Biochemist: What is the target?

Structural biologist: A C_GCAxxG_C_C family protein from unclassified Chloroflexota, possibly just one domain of it. The site combines helical and loop residues, and a 63-residue minibinder faces it. Structures and binding effects here are all computed, not measured.

Biochemist: The target sequence is: MSEQASQRSLQLFRSGFFCAESVLLAIAESQGIQSNLIPRIATGFCSGISRNGGMCGAVSGGIMGIGLVAGRNSPSESLEPTFTLAQKLINAFEEQYGSVNCRQLIGCDLATESGQRYFMENNLMKHCLQYAEGATRLAISLIDGRSSG

The starting binder, our first template, is: GKSLKDMSPEELLEYLRKRGMIPQEAYIELFKENGIDEPTAEDFEELFDKYEEGIEIYKKKKQ

The predicted pose of the binder on its target:
């Protein structure tokens, strides 16, 4: 379940999708969810929110994936199902990888040409693949665990 | 003639260095320059593999 989805996120990443897109789409597929809005709603979250040094796209993708099953469509519904799972994802990811911030994780500024060159020359994309795999695994485990108890 | 498959890992890495772009963004332009308007998943995977090979060659020379 979580291992299959995490491998799928790697396949999607290597097929040309970026981090948030790959994670969201892999989670959606694992849950049997199809929509013409997936993965396109995730595009802006890729590369630390459009190269802005923000949240890691793998984490953003995981949160959106959680939203597919725990999110709400009405302000009368509780925020807690989604907030609880998202907080657990963020905390677990930070504990495992040291940060949830793109710039901190990769050590360069993707908003600059020198930062993008540094990213390429040091193969930092390999780390992003690991983050996508990890975030997907964490999100699926959290989704599956919410009904256990 | 010349094709994208004939590009060596070192040539790909030099192309990427000159572009100053992360690989995924540069690949789309490289495909267009080589007449590939609708690259397949396999096209992307081949470039990722070639890039990884280029990085490994570069690391060995640096040691």
């Amino acid at each position: 379940m979580s291992e299959q989805a995490s491998q799928r996120s790697l396949q999607l990443f290597r097929s040309g999708f970026f981090c948030a897109e790959s994670v969201l789409l892999a989670i959606a597929e694992s849950q049997g969810i199809q929509s013409n809005l997936i993965p396109r709603i995730a595009t802006g979250f890729c590369s630390g929110i459009s190269r802005n040094g923000g949240m890691c796209g793998a984490v953003s993708g995981g949160i959106m994936g959680i939203g597919l099953v725990a999110g709400r469509n009405s302000p009368s519904e509780s925020l807690e199902p989604t907030f609880t799972l998202a907080q657990k994802l963020i905390n677990a990811f930070e504990e495992q990888y040291g940060s949830v911030n793109c710039r901190q994780l990769i050590g360069c500024d993707l908003a600059t040409e020198s930062g993008q060159r540094y990213f390429m020359e040091n193969n930092l994309m390999k780390h992003c693949l690991q983050y996508a795999e990890g975030a997907t695994r964490l999100a699926i485990s959290l989704i599956d665990g919410r009904s256990s108890g | 003639g010349k094709s994208l498959k004939d590009m060596s890992p070192e040539e790909l890495l030099e192309y990427l260095r000159k572009r100053g772009m992360i690989p995924q963004e540069a690949y789309i332009e490289l495909f267009k320059e080589n007449g590939i308007d609708e690259p397949t998943a396999e096209d992307f995977e081949e470039l990722f593999d070639k890039y990884e090979e280029g990085i490994e060659i570069y690391k060995k020379k640096k040691q």

How do they meet?

Structural biologist: The binder's first helix, following loop and second helix lie against target F18 and the stretch from Q116 to M125. Its third helix runs from target R14 and S15 across to N123.

Biochemist: The first trial is F48E, in that third helix.

Structural biologist: The predicted effect is negative. F48 rests against target R14 and M125, whereas the glutamate variant has no reliable placement. A charge probably cannot replace the ring's broad surface, even near an arginine.

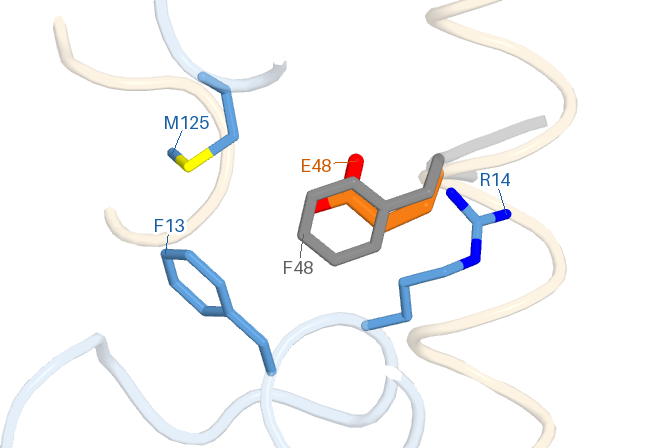
F48E near target F13, R14 and M125, with the old side chain gray, the new one orange and target residues blue. Each close-up shows one of several predicted models, with close polar atoms joined by dashes; the discussion ignores those that don't recur across predictions.

Biochemist: What about M21Y, in the loop?

Structural biologist: It is predicted to bind far worse. M21 only grazes target Q116 and M120, yet tyrosine leaves the complex unresolved. Perhaps the loop cannot accommodate a rigid ring.

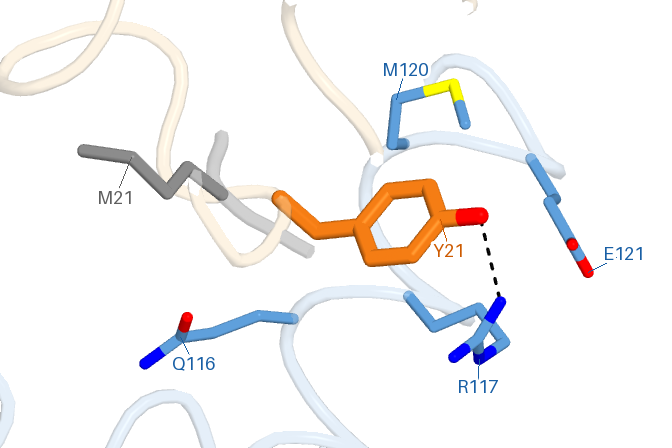
M21Y with target Q116, R117, M120 and E121.

Biochemist: Next come F48H and Y58N together, both in the third helix.

Structural biologist: The pair comes out ahead in the prediction and becomes the template. Histidine keeps the contacts with target R14 and M125, offering a more polar ring. Neither residue at binder position 58 touches the target consistently, and binder Y51 loses its hydrogen bond to target N123. The contacts don't explain the gain, and neither edit can be credited alone.

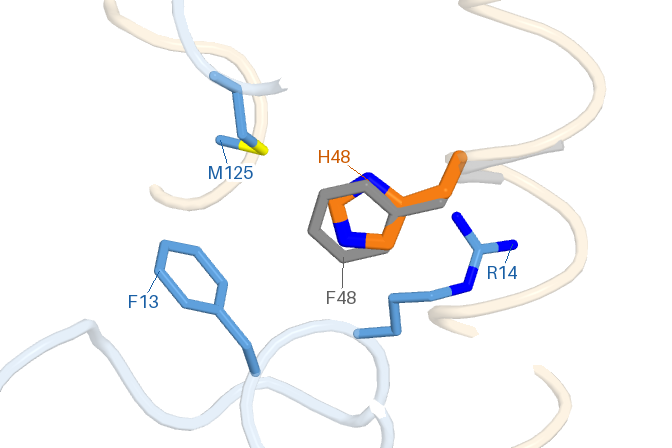
F48H with target F13, R14 and M125.

Biochemist: How does M21F fare?

Structural biologist: It is expected to reduce affinity. Like methionine, phenylalanine just brushes target Q116 and M120. Neighbouring binder I22 reaches target L110 but loses its backbone hydrogen bond to Q116, suggesting that the loop shifts.

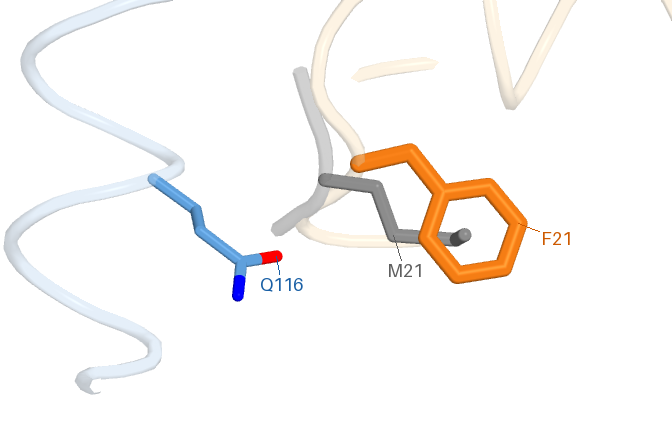
M21F beside target Q116.

Biochemist: And G20Y, one step earlier in the loop?

Structural biologist: The predicted effect is neutral, so glycine stays. Tyrosine turns faint contacts with target E113 and R117 into real packing and hydrogen-bonds to R117. However, among other shifts, binder R17 and I22 lose backbone hydrogen bonds to target R117 and Q116. Gains and losses may cancel.

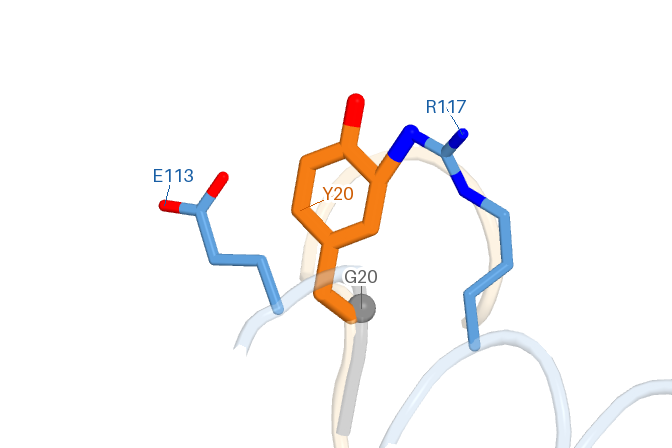
G20Y with target E113 and R117.

Biochemist: What does P23M do, at the start of the second helix?

Structural biologist: It falls behind in the prediction. Proline nestles against target F119, M120 and M125; methionine misses F119. Binder I22 also loses packing with target Q116 and F119. Proline's compact ring probably both fits this patch and steadies the backbone.

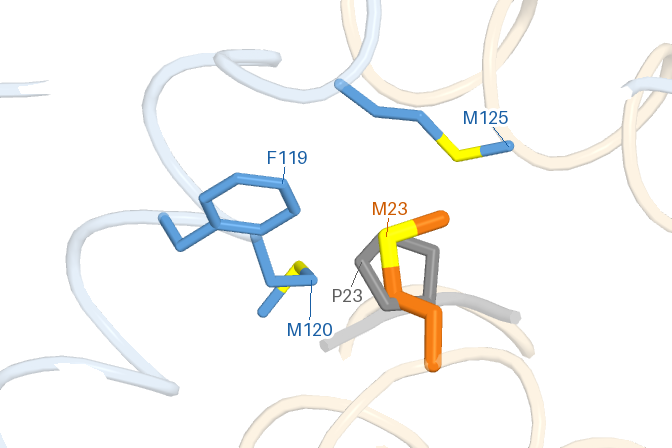
P23M with target F119, M120 and M125.

Biochemist: Then I22L, in the loop?

Structural biologist: Predicted binding is about the same, and the template keeps isoleucine. Leucine gives up target F18 but preserves packing with Q116 and F119 and the backbone hydrogen bond to Q116. Those seem to matter more.

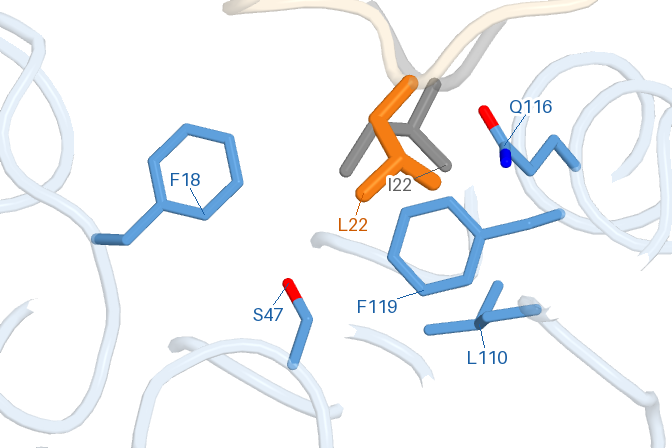
I22L with target F18, S47, L110, Q116 and F119.

Biochemist: What happens with M21V?

Structural biologist: It is predicted to bind worse. Valine also hardly meets target Q116 and M120, and despite some new contacts elsewhere, binder I22 loses target F18 and its hydrogen bond to Q116. With both rings and a smaller branched residue faring poorly, methionine's flexible, unbranched chain may help the loop keep its shape.

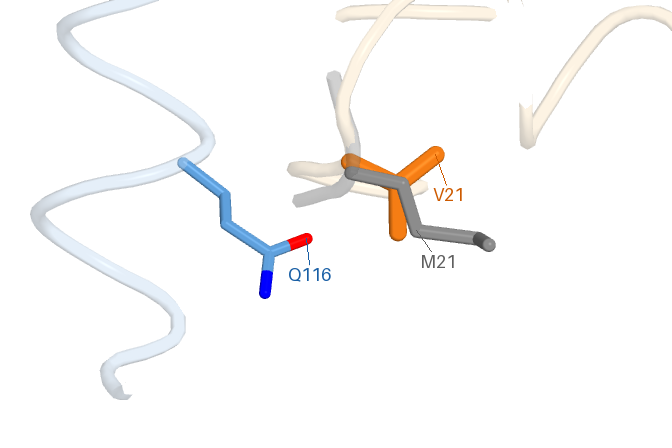
M21V beside target Q116.

Biochemist: And P23K?

Structural biologist: The predicted effect is strongly negative, with no dependable binding arrangement. Lysine would put a long, charged chain where proline meets target F119, M120 and M125, presumably a poor match for that nonpolar patch.

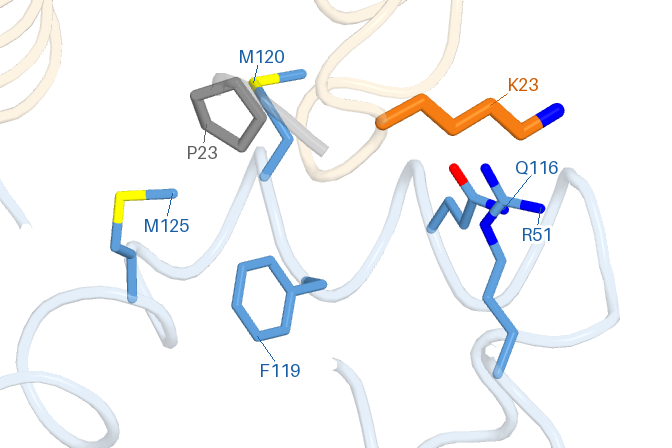
P23K laid onto the earlier design's pose, with target R51, Q116, F119, M120 and M125.

Biochemist: The next trial is I55M, in the third helix.

Structural biologist: It is expected to enhance affinity and joins the template. Isoleucine touches target E121 and N123, methionine only N123. Meanwhile, binder R17 gains packing with target M120 and E121, and binder Y51 recovers its hydrogen bond to N123. A more pliable side chain may let these neighbours settle.

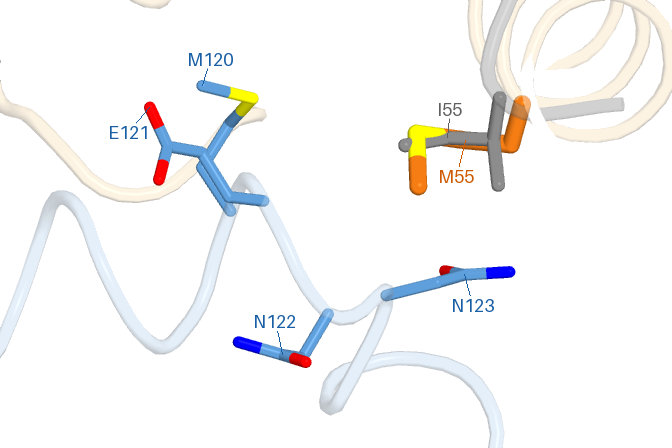
I55M with target M120, E121, N122 and N123.

Biochemist: What about L16H, in the first helix?

Structural biologist: It comes out far behind in the prediction. Both residues touch target M120, but among other rearrangements, binder Y51 loses its hydrogen bond to target N123. The contacts hardly explain so large a drop; a polar ring may suit methionine, or the binder's own fold, less well than leucine.

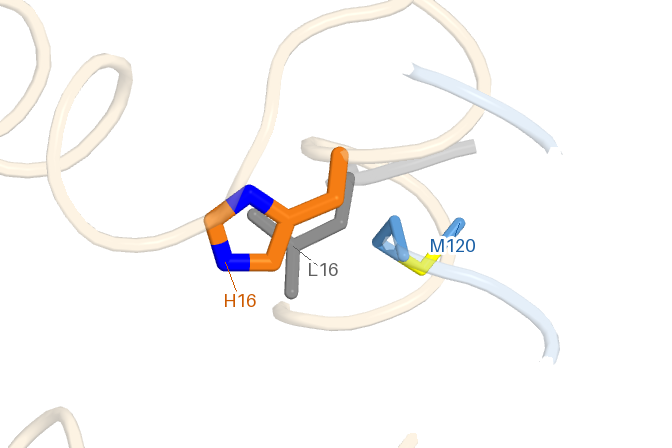
L16H beside target M120.

Biochemist: How about Q24E, in the second helix?

Structural biologist: That is predicted to bind worse. Glutamine hydrogen-bonds to the target F13 backbone and lies against F13, G16, F18 and M125. Glutamate retains only F18 and M125. It lacks the amide's hydrogen-bond donor, and its charge is probably costly here.

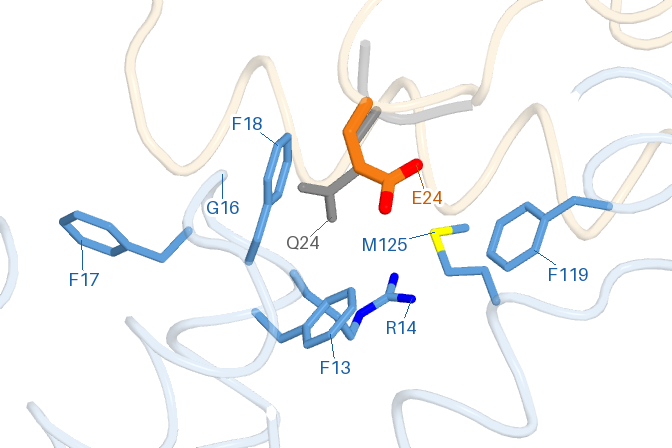
Q24E with target F13, R14, G16, F17, F18, F119 and M125.

Biochemist: Now R17A in the first helix, together with I22M.

Structural biologist: Their predicted effect is negative. Alanine keeps the backbone hydrogen bond to target R117 but drops arginine's packing with M120 and E121 and its salt bridge to E121. Methionine trades target F18 for L110 and loses the backbone hydrogen bond to Q116. Either edit could be responsible.

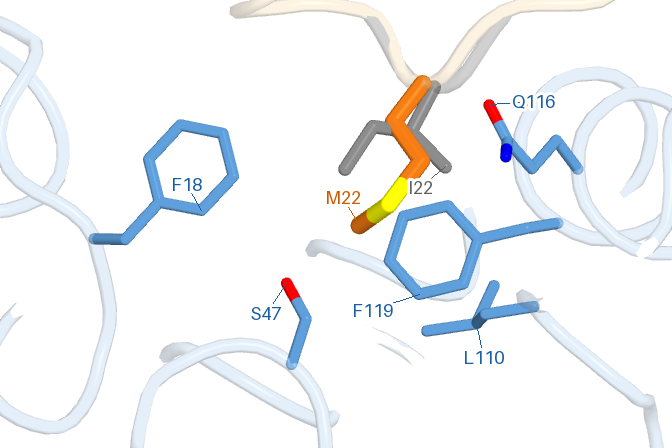
I22M with target F18, S47, L110, Q116 and F119.

Biochemist: And Q24R?

Structural biologist: It is expected to reduce affinity. Arginine keeps glutamine's contacts and adds a hydrogen bond to the target F17 backbone, so contacts don't explain the result. Burying a larger, charged group may cost more than that bond returns.

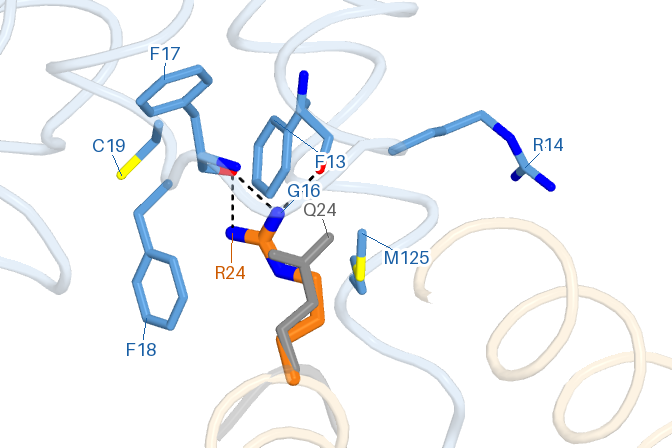
Q24R with target F13, R14, G16, F17, F18 and M125.

Biochemist: What does Y27F do, further along the second helix?

Structural biologist: It is predicted to bind better and is carried forward. Neither ring touches the target steadily. Binder P23 gains contact with target M125, and binder H48 with F13 and R14, while binder R17 and I22 shed some packing. Removing the hydroxyl may act indirectly, through how the binder's helices sit together.

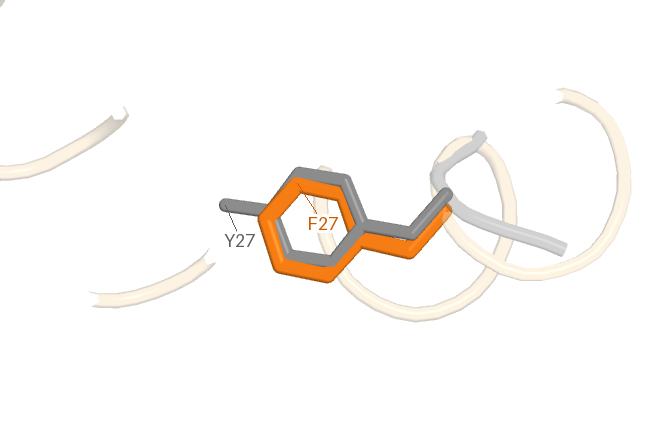
Y27F, with no target residue close enough to be drawn.

Biochemist: Then F44A with E45Q, in the third helix?

Structural biologist: The predicted effect is strongly negative. Alanine keeps target S15 but loses phenylalanine's contact with G16. Glutamine only skims target R14, without the packing and backbone-to-backbone hydrogen bond of E45. Binder A41 also leaves target S15, and binder D49 loses its salt bridge to R14. This end of the helix seems to loosen, though the two edits cannot be separated.

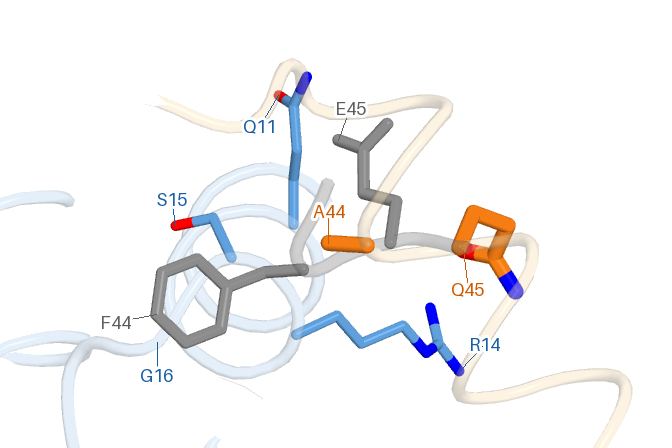
F44A and E45Q with target Q11, R14, S15 and G16.

Biochemist: And Q24V?

Structural biologist: It comes out behind in the prediction. Glutamine touches target F13, F18 and M125 in this template, while valine reaches only F18. Taken with glutamate and arginine, this suggests that the position needs both length and neutrality.

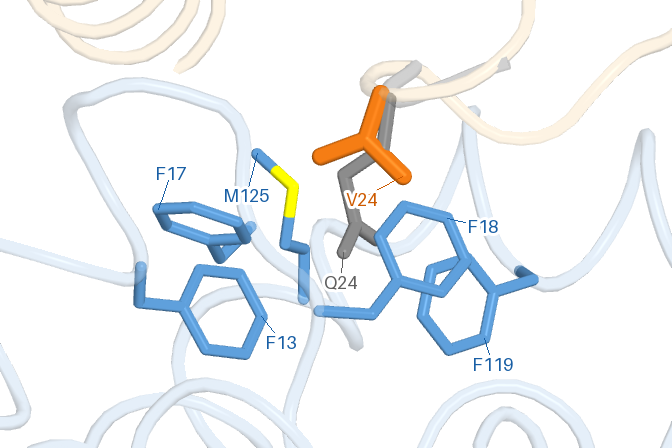
Q24V with target F13, F17, F18, F119 and M125.

Biochemist: Which design is best overall?

Structural biologist: The template carrying Y27F, F48H, I55M and Y58N. It is predicted to bind far better than the start, with a confidently modelled interface.

Its sequence is: GKSLKDMSPEELLEYLRKRGMIPQEAFIELFKENGIDEPTAEDFEELHDKYEEGMEINKKKKQ

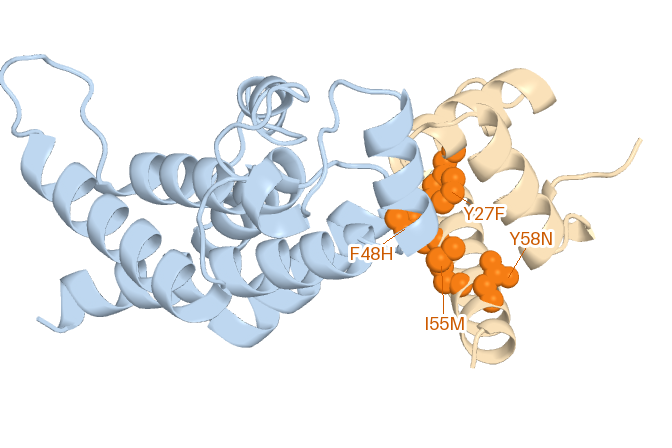
The whole final complex, with the target pale blue, the binder pale orange and side chains that differ from the start as orange spheres.

Biochemist: So what does this target want from a binder?

Structural biologist: The predictions favor nonpolar cover for target F119, M120 and M125, supplied by binder L16, P23 and isoleucine or leucine at 22. They favor a neutral glutamine at 24, and a loop that keeps M21 and the backbone hydrogen bond to target Q116.

Along the third helix, they favor F44 and E45, kept together, against target R14 to G16, a ring at 48 beside R14 and M125, and methionine at 55 beside N123. Binder Y51 and E52 also hydrogen-bond to N123, while E25 and D49 pair with target R51 and R14, though none of those four is edited. Away from the interface, phenylalanine is preferred at 27.

They disfavor histidine at 16, rings or valine at 21, long chains at 23, charge or a short side chain at 24, and glutamate at 48. Extra contacts alone do not ensure better predicted binding.